Side-chain replacements in a minibinder against a germin-like protein

The target is a germin-like protein from Pentapetalae.

Target sequence: MGNTSNNVGSDVTPVTVAELPGLNTFGISMARIDFAPMGINPPHTHPRATEILTVIEGTILVGFVTSNPENRLITKVLEKGDVFVFPEGLIHFQKNHGNGYAIALGALSSQNPGVITIANVVFGSNPDIAADILAKAFQIDINVVYQIQSKF

Starting minibinder sequence: SKYNDFDEEIYETAARDLRAALKLKGFSPDSKKKQPLEFTRNGKTETKVFKISDEESLEELTDIIVEKLLS

All structures and changes in binding described here are computed predictions, and none has been checked by experiment.

The mutant Thr13→Leu/Lys25→Glu gives a large predicted loss, with no reliably modelled complex. Both positions lie in the binder's first helix, where Thr13 rests against Thr54, Ile56 and Leu105 of the target, while Lys25 lies along the target's Gly27 and Ser109 and hydrogen-bonds to the Ser109 backbone. Glutamate cannot donate a hydrogen bond as lysine does, which may matter, although the two replacements cannot be judged separately. The starting sequence remains the working design.

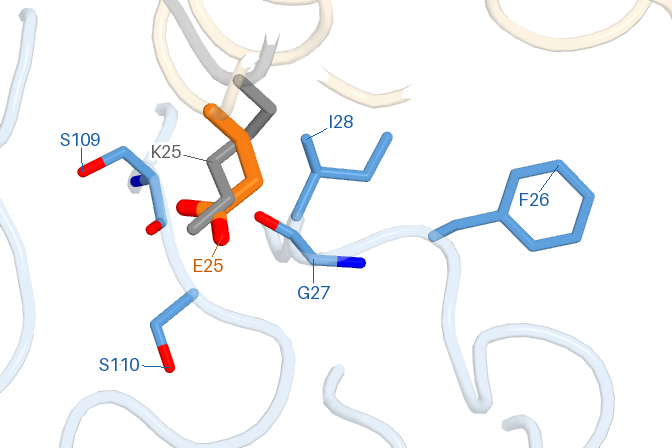
Lys25→Glu beside target Gly27, Ile28 and Ser109, with the old side chain in gray, the new one in orange and target residues in blue. Each close-up shows one of several predicted models, with close polar atoms joined by dashes; only those that persist from model to model count as bonds in the text.

In the binder's second helix, Ile65→Leu/Lys68→Ile is predicted to be severely damaging. Ile65 originally touches the target's Val15 and Met30, and Lys68 reaches Val15, Glu19 and Leu20. The mutant has no dependable placement on the target, so its contacts cannot be read. Altered branching at position 65 could spoil the fit, as could exchanging a flexible cation near Glu19 for a short, rigid side chain.

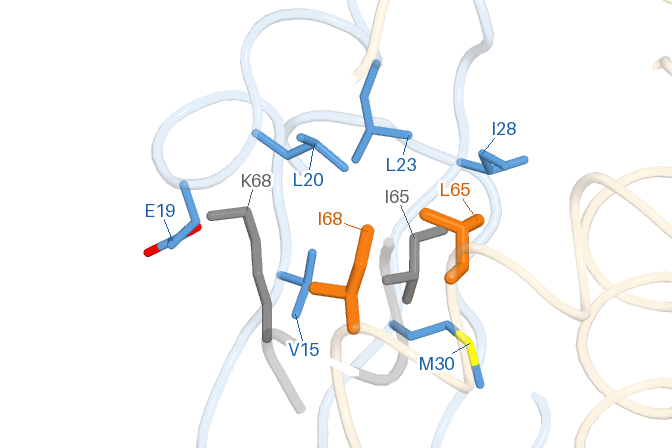
Ile65→Leu/Lys68→Ile with target Val15, Glu19, Leu20 and Met30.

A large predicted loss follows Glu38→Pro, in the binder's first strand. Glu38 forms a backbone-to-backbone hydrogen bond with the target's Gly22, whereas the proline mutant yields no trustworthy complex. Proline lacks an amide hydrogen and restricts backbone rotation, so it plausibly disturbs this strand.

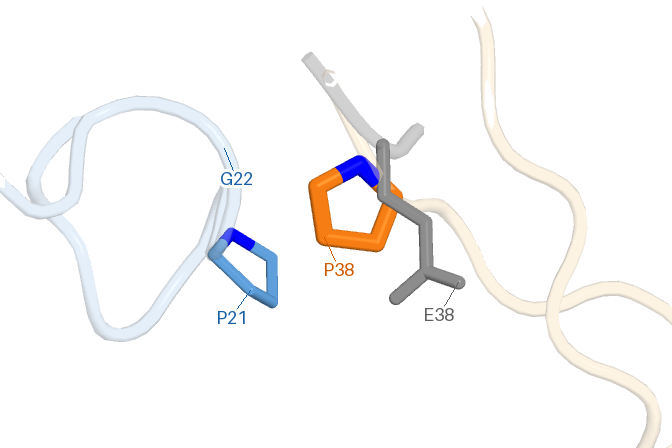
Glu38→Pro next to target Pro21 and Gly22.

Thr13→Trp/Ala14→Trp is also predicted to be very damaging, and its binding mode is left unresolved. The original small side chains face the target's strands, Thr13 meeting Thr54, Ile56 and Leu105, and Ala14 meeting Met30. Two indole rings probably need more room than this closely seated part of the first helix allows, though either might be responsible.

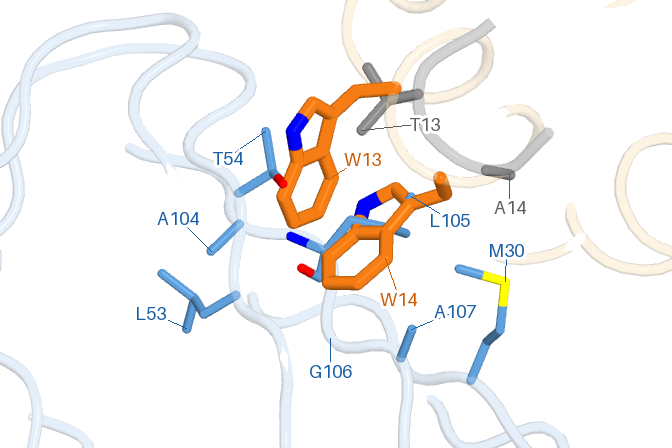
Thr13→Trp/Ala14→Trp, superimposed on the earlier design's pose, with target Met30, Thr54 and Leu105.

Leu70→Met, near the binder's C-terminus, brings a predicted loss. Leucine and methionine alike only graze the target's Arg32. Farther away, binder Ile10 gains contact with target Ile56, and binder Ala21 loses contact with target Ile28. These shifts hint at a change in how the first helix sits, but the local contacts do not explain the result.

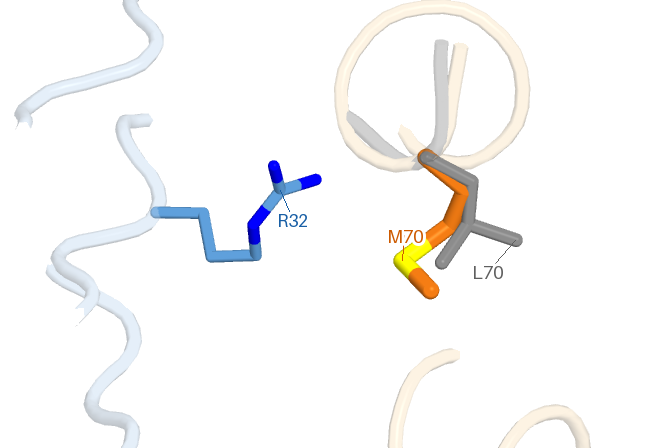
Leu70→Met alongside target Arg32.

Asp17→Leu is predicted to be advantageous. In the middle of the first helix, aspartate hydrogen-bonds to the target's Thr54, whereas leucine settles against Met30, Thr54, Leu105, Gly106 and Ala107. This patch is mostly nonpolar, so covering it with a hydrocarbon is probably worth more than a hydrogen bond from a carboxylate that must shed water. The benefit comes even though binder Thr13 and Arg16 let go of target Thr54, and binder Leu24 of target Ile52. New contacts also join binder Glu9, Lys25 and Ile65 to target Ile56, Ile28 and Leu23, respectively. This mutant becomes the working design.

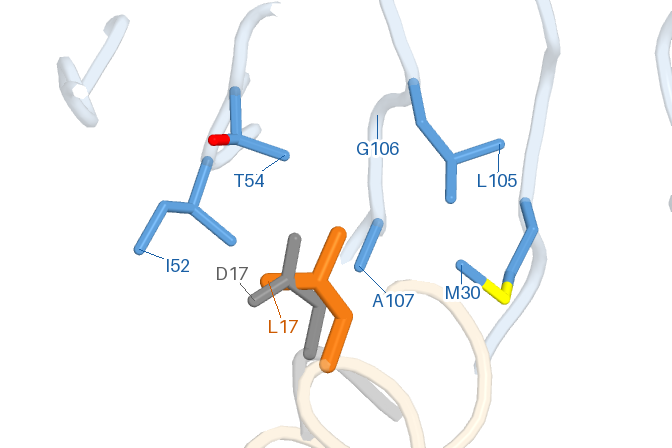
Asp17→Leu among target Met30, Thr54, Leu105, Gly106 and Ala107.

With Leu37→Phe, in the first strand, there is a predicted gain. Leucine in the working design touches only the target's Phe26, while phenylalanine keeps that contact and extends to Leu20 and Gly22. The broad ring seems better able to span these residues, and glycine, having no side chain, permits a close approach. Binder Lys25 adds a hydrogen bond to the target's Gly27 backbone, and binder Ile65 parts from target Leu23. Phe37 joins Leu17 in the working design.

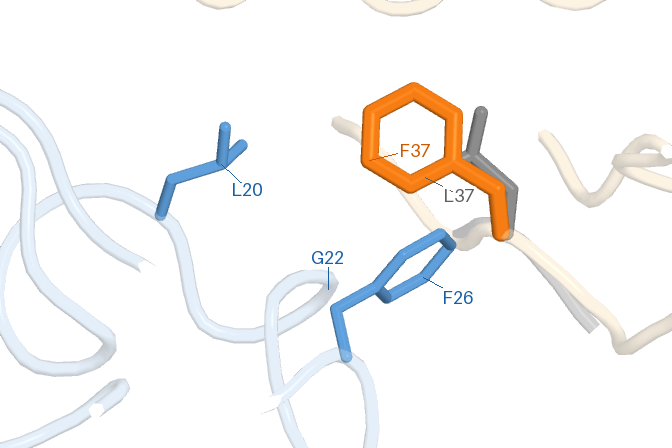
Leu37→Phe with target Leu20, Gly22 and Phe26.

Repeated in this background, Glu38→Pro produces a large predicted loss. Glu38 now only brushes the target's Leu20 and Gly22, whereas proline lies against Gly22 and makes a backbone hydrogen bond to it, necessarily through its carbonyl. Binder Lys25 loses its bond to target Gly27. The local contacts therefore do not account for the penalty, and a backbone poorly suited to proline is the likelier explanation for both results at this position.

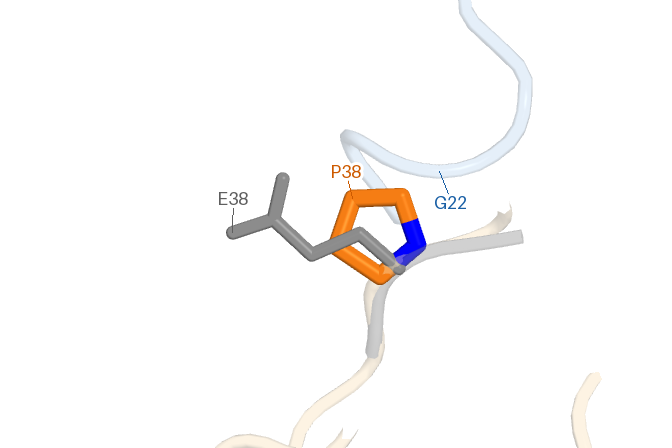
Glu38→Pro beside target Gly22.

Phe39→Leu, on the same strand, is predicted to be damaging. Phenylalanine makes only marginal contact with the target's Leu20, and leucine makes no persistent contact with the target. More tellingly, binder Phe37 loses its hold on target Leu20 and Gly22. Phe39 may therefore act as a support, keeping the nearby ring in position.

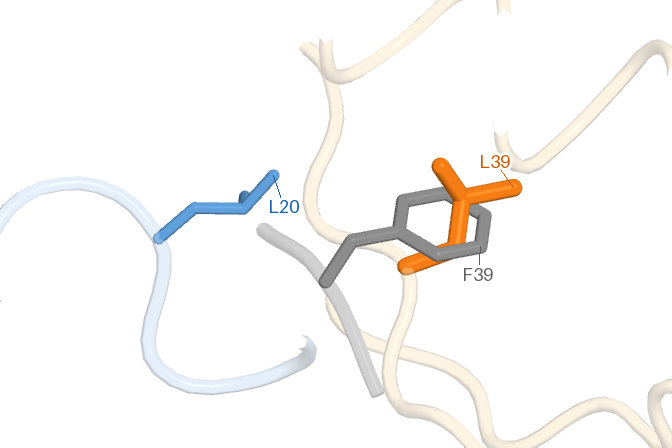
Phe39→Leu near target Leu20.

The outcome of Lys68→Phe, in the second helix, is a predicted loss. Lysine in the working design touches the target's Val15, and phenylalanine adds Glu19 and Leu20, so wider contact is not sufficient in itself. The ring removes a positive charge near the acidic Glu19 and may hinder that residue's hydration.

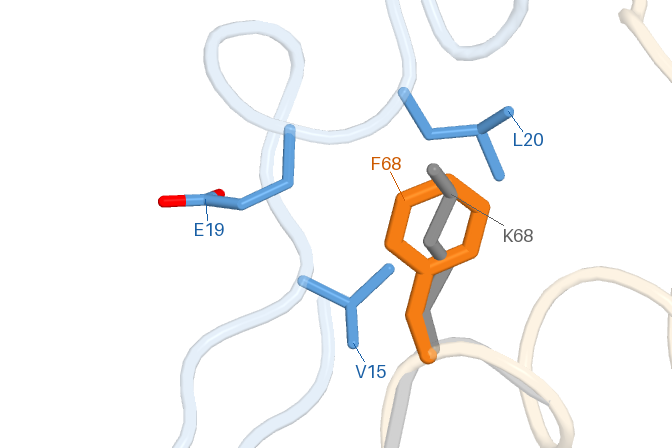
Lys68→Phe with target Val15, Glu19 and Leu20.

Phe6→Tyr/Lys25→Arg, at opposite ends of the first helix, is predicted to be damaging. Phe6 lies on the target's Ile56 and Ile103, while tyrosine keeps Ile103 but exchanges Ile56 for Met1. Arginine preserves the lysine's hydrogen bonds to the target backbone at Gly27 and Ser109, yet no longer touches Ile28. Each replacement thus gives up an isoleucine contact, and either could underlie the result.

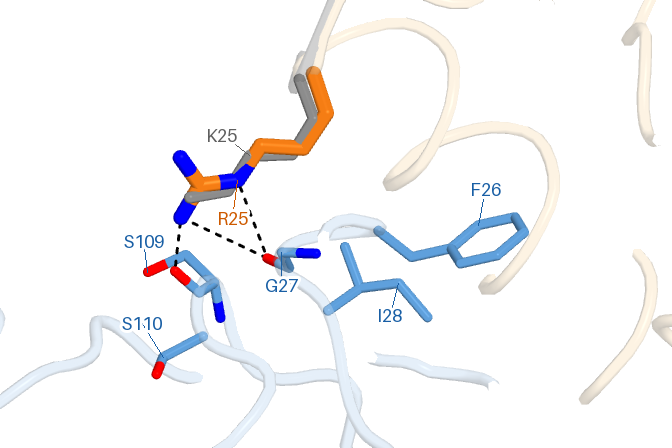
Lys25→Arg with target Gly27, Ile28 and Ser109.

Gln35→Leu, in the first strand, incurs a large predicted loss. Both side chains lie against the target's Phe26, but only glutamine hydrogen-bonds to Thr25. Binder Phe37 gains contact with target Leu23 and binder Glu38 bonds to the target's Gly22 backbone, evidently without compensating. The glutamine amide appears to anchor the strand to this target loop, a role that leucine cannot fill.

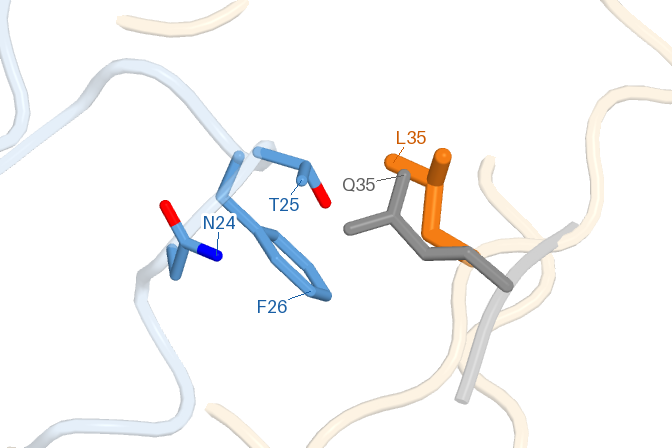
Gln35→Leu next to target Asn24, Thr25 and Phe26.

The reversion Leu17→Asp results in a predicted loss. Aspartate recovers its hydrogen bond to the target's Thr54, and binder Thr13 returns to that residue, but the leucine's contacts with Met30, Leu105 and Ala107 disappear. Binder Lys25 also loses its bond to target Gly27. The preference for a nonpolar side chain at position 17 thus holds with Phe37 present.

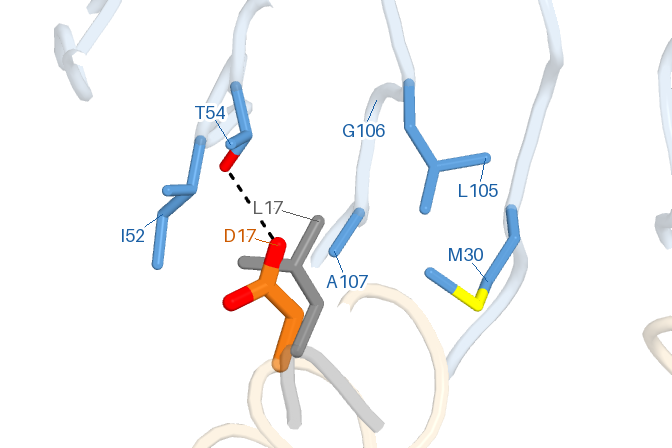
Leu17→Asp among target Met30, Thr54, Leu105 and Ala107.

Leu61→Arg is predicted to be highly damaging. Leucine projects from the second helix onto the target's Phe26, and with arginine no convincing complex is obtained. A charged group is probably costly to bury in this hydrophobic region, and it may also unsettle the binder's own core.

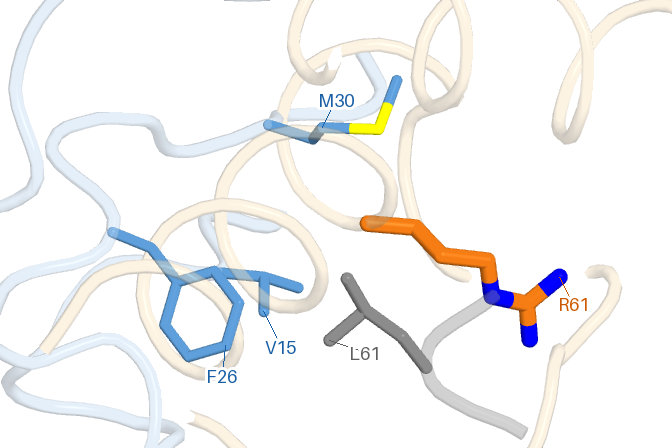
Leu61→Arg, overlaid on the earlier design's pose, with target Val15, Phe26 and Met30.

Phe6→Leu is predicted to be tolerated, with essentially no change. Leucine retains the target's Ile103 and gives up Ile56, while binder Glu38 gains a backbone hydrogen bond to target Gly22. Neither the ring nor its Ile56 contact seems essential at this end of the first helix, which weakens the case for blaming that lost contact in the tyrosine mutant. The working design keeps Phe6.

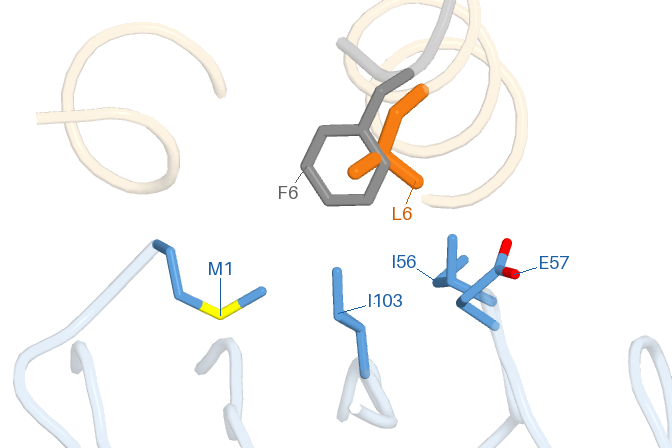
Phe6→Leu with target Ile56 and Ile103.

For Phe6→Trp/Ile65→Lys there is a large predicted loss, and the binder adopts a different pose. Position 6 moves from the target's Ile56 and Ile103 to Val15 and Leu105. Ile65 had rested on the target's Met30, but lysine finds no stable partner on the target. Either the bulkier ring or a charge facing the nonpolar surface could drive the displacement.

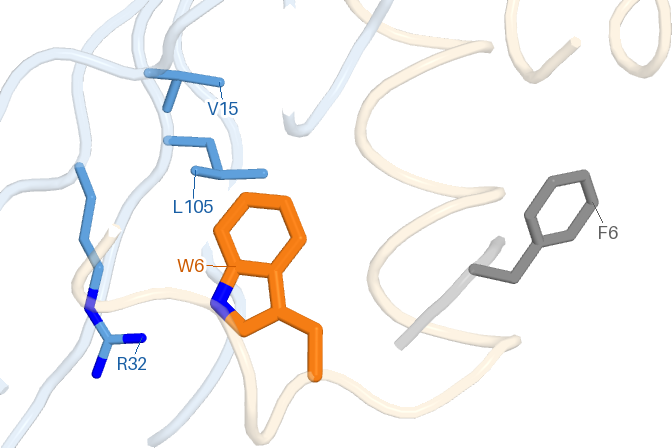
Phe6→Trp with target Val15, Arg32 and Leu105, the old binder being superimposed on the new pose.

Ile64→Leu, in the second helix, leads to a predicted loss. Both isomers touch the target's Leu20, but in the mutant binder Phe37 loses Leu20 and binder Lys25 loses its hydrogen bond to target Gly27. As with Phe39, the shape of this side chain may help arrange its neighbors around the target's Leu20.

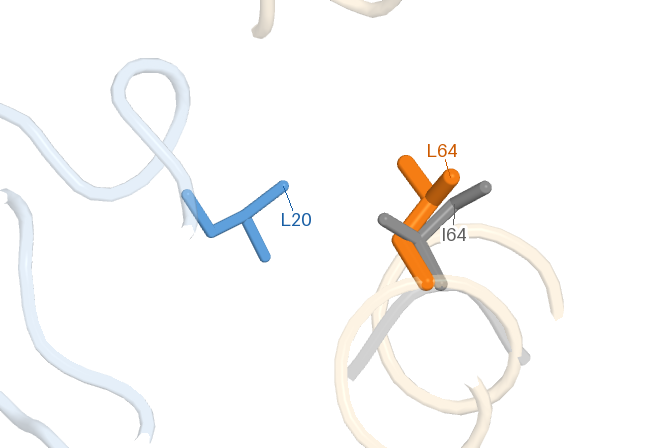
Ile64→Leu against target Leu20.

Leu61→Phe/Leu69→Ile, both in the second helix, yields a predicted gain. Leu61 touches only the target's Phe26, whereas phenylalanine also reaches Leu23 and Ile28. Isoleucine at position 69 reproduces the leucine's contacts with target Val15, Met30, Ala31, Arg32 and Leu105, including the backbone hydrogen bond to Arg32. Meanwhile binder Leu18 shifts from target Ile28 to Met30. Better filling of a hydrophobic region by the ring is an attractive explanation, but neither replacement is tested alone. Both are carried into the working design.

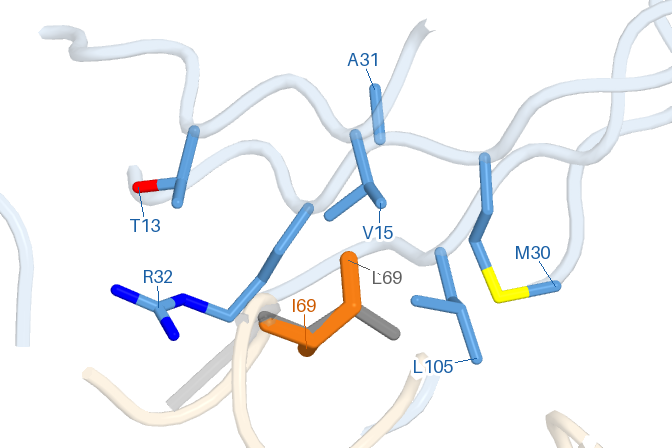
Leu69→Ile with target Val15, Met30, Ala31, Arg32 and Leu105.

The best design overall is therefore Asp17→Leu/Leu37→Phe/Leu61→Phe/Leu69→Ile, which shows a large predicted gain over the starting minibinder and has a confidently modelled interface.

Final sequence: SKYNDFDEEIYETAARLLRAALKLKGFSPDSKKKQPFEFTRNGKTETKVFKISDEESLEEFTDIIVEKILS

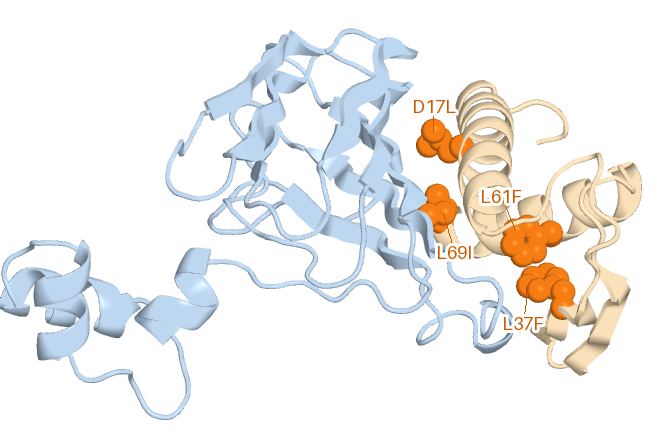
The whole final complex, with the target in pale blue, the binder in pale orange and the side chains that differ from the start as orange spheres.

The predictions favor a binder that covers two adjoining nonpolar regions of this target. On the strands bearing the target's Val15, Met30, Leu105 and Ala107, they favor leucine at binder position 17, with aliphatic residues retained at 65 and 69 and small ones at 13 and 14. Around the target's Leu20, Leu23, Phe26 and Ile28, they favor phenylalanine at binder position 37 and, in combination with Ile69, at 61, with Phe39 and Ile64 left in support. Binder position 6, over the target's Ile103, accepts either phenylalanine or leucine.

At the margins, the predictions favor keeping the binder's polar side chains: Gln35 for its hydrogen bonds to target Thr25, Lys68 near target Glu19 and, on the evidence of double mutants only, Lys25 at the backbone of target Ser109. They argue against charge at binder positions 17 and 61, and possibly 65, against proline at 38, against paired tryptophans at 13 and 14, and against trading Gln35 or Lys68 for a hydrophobic residue.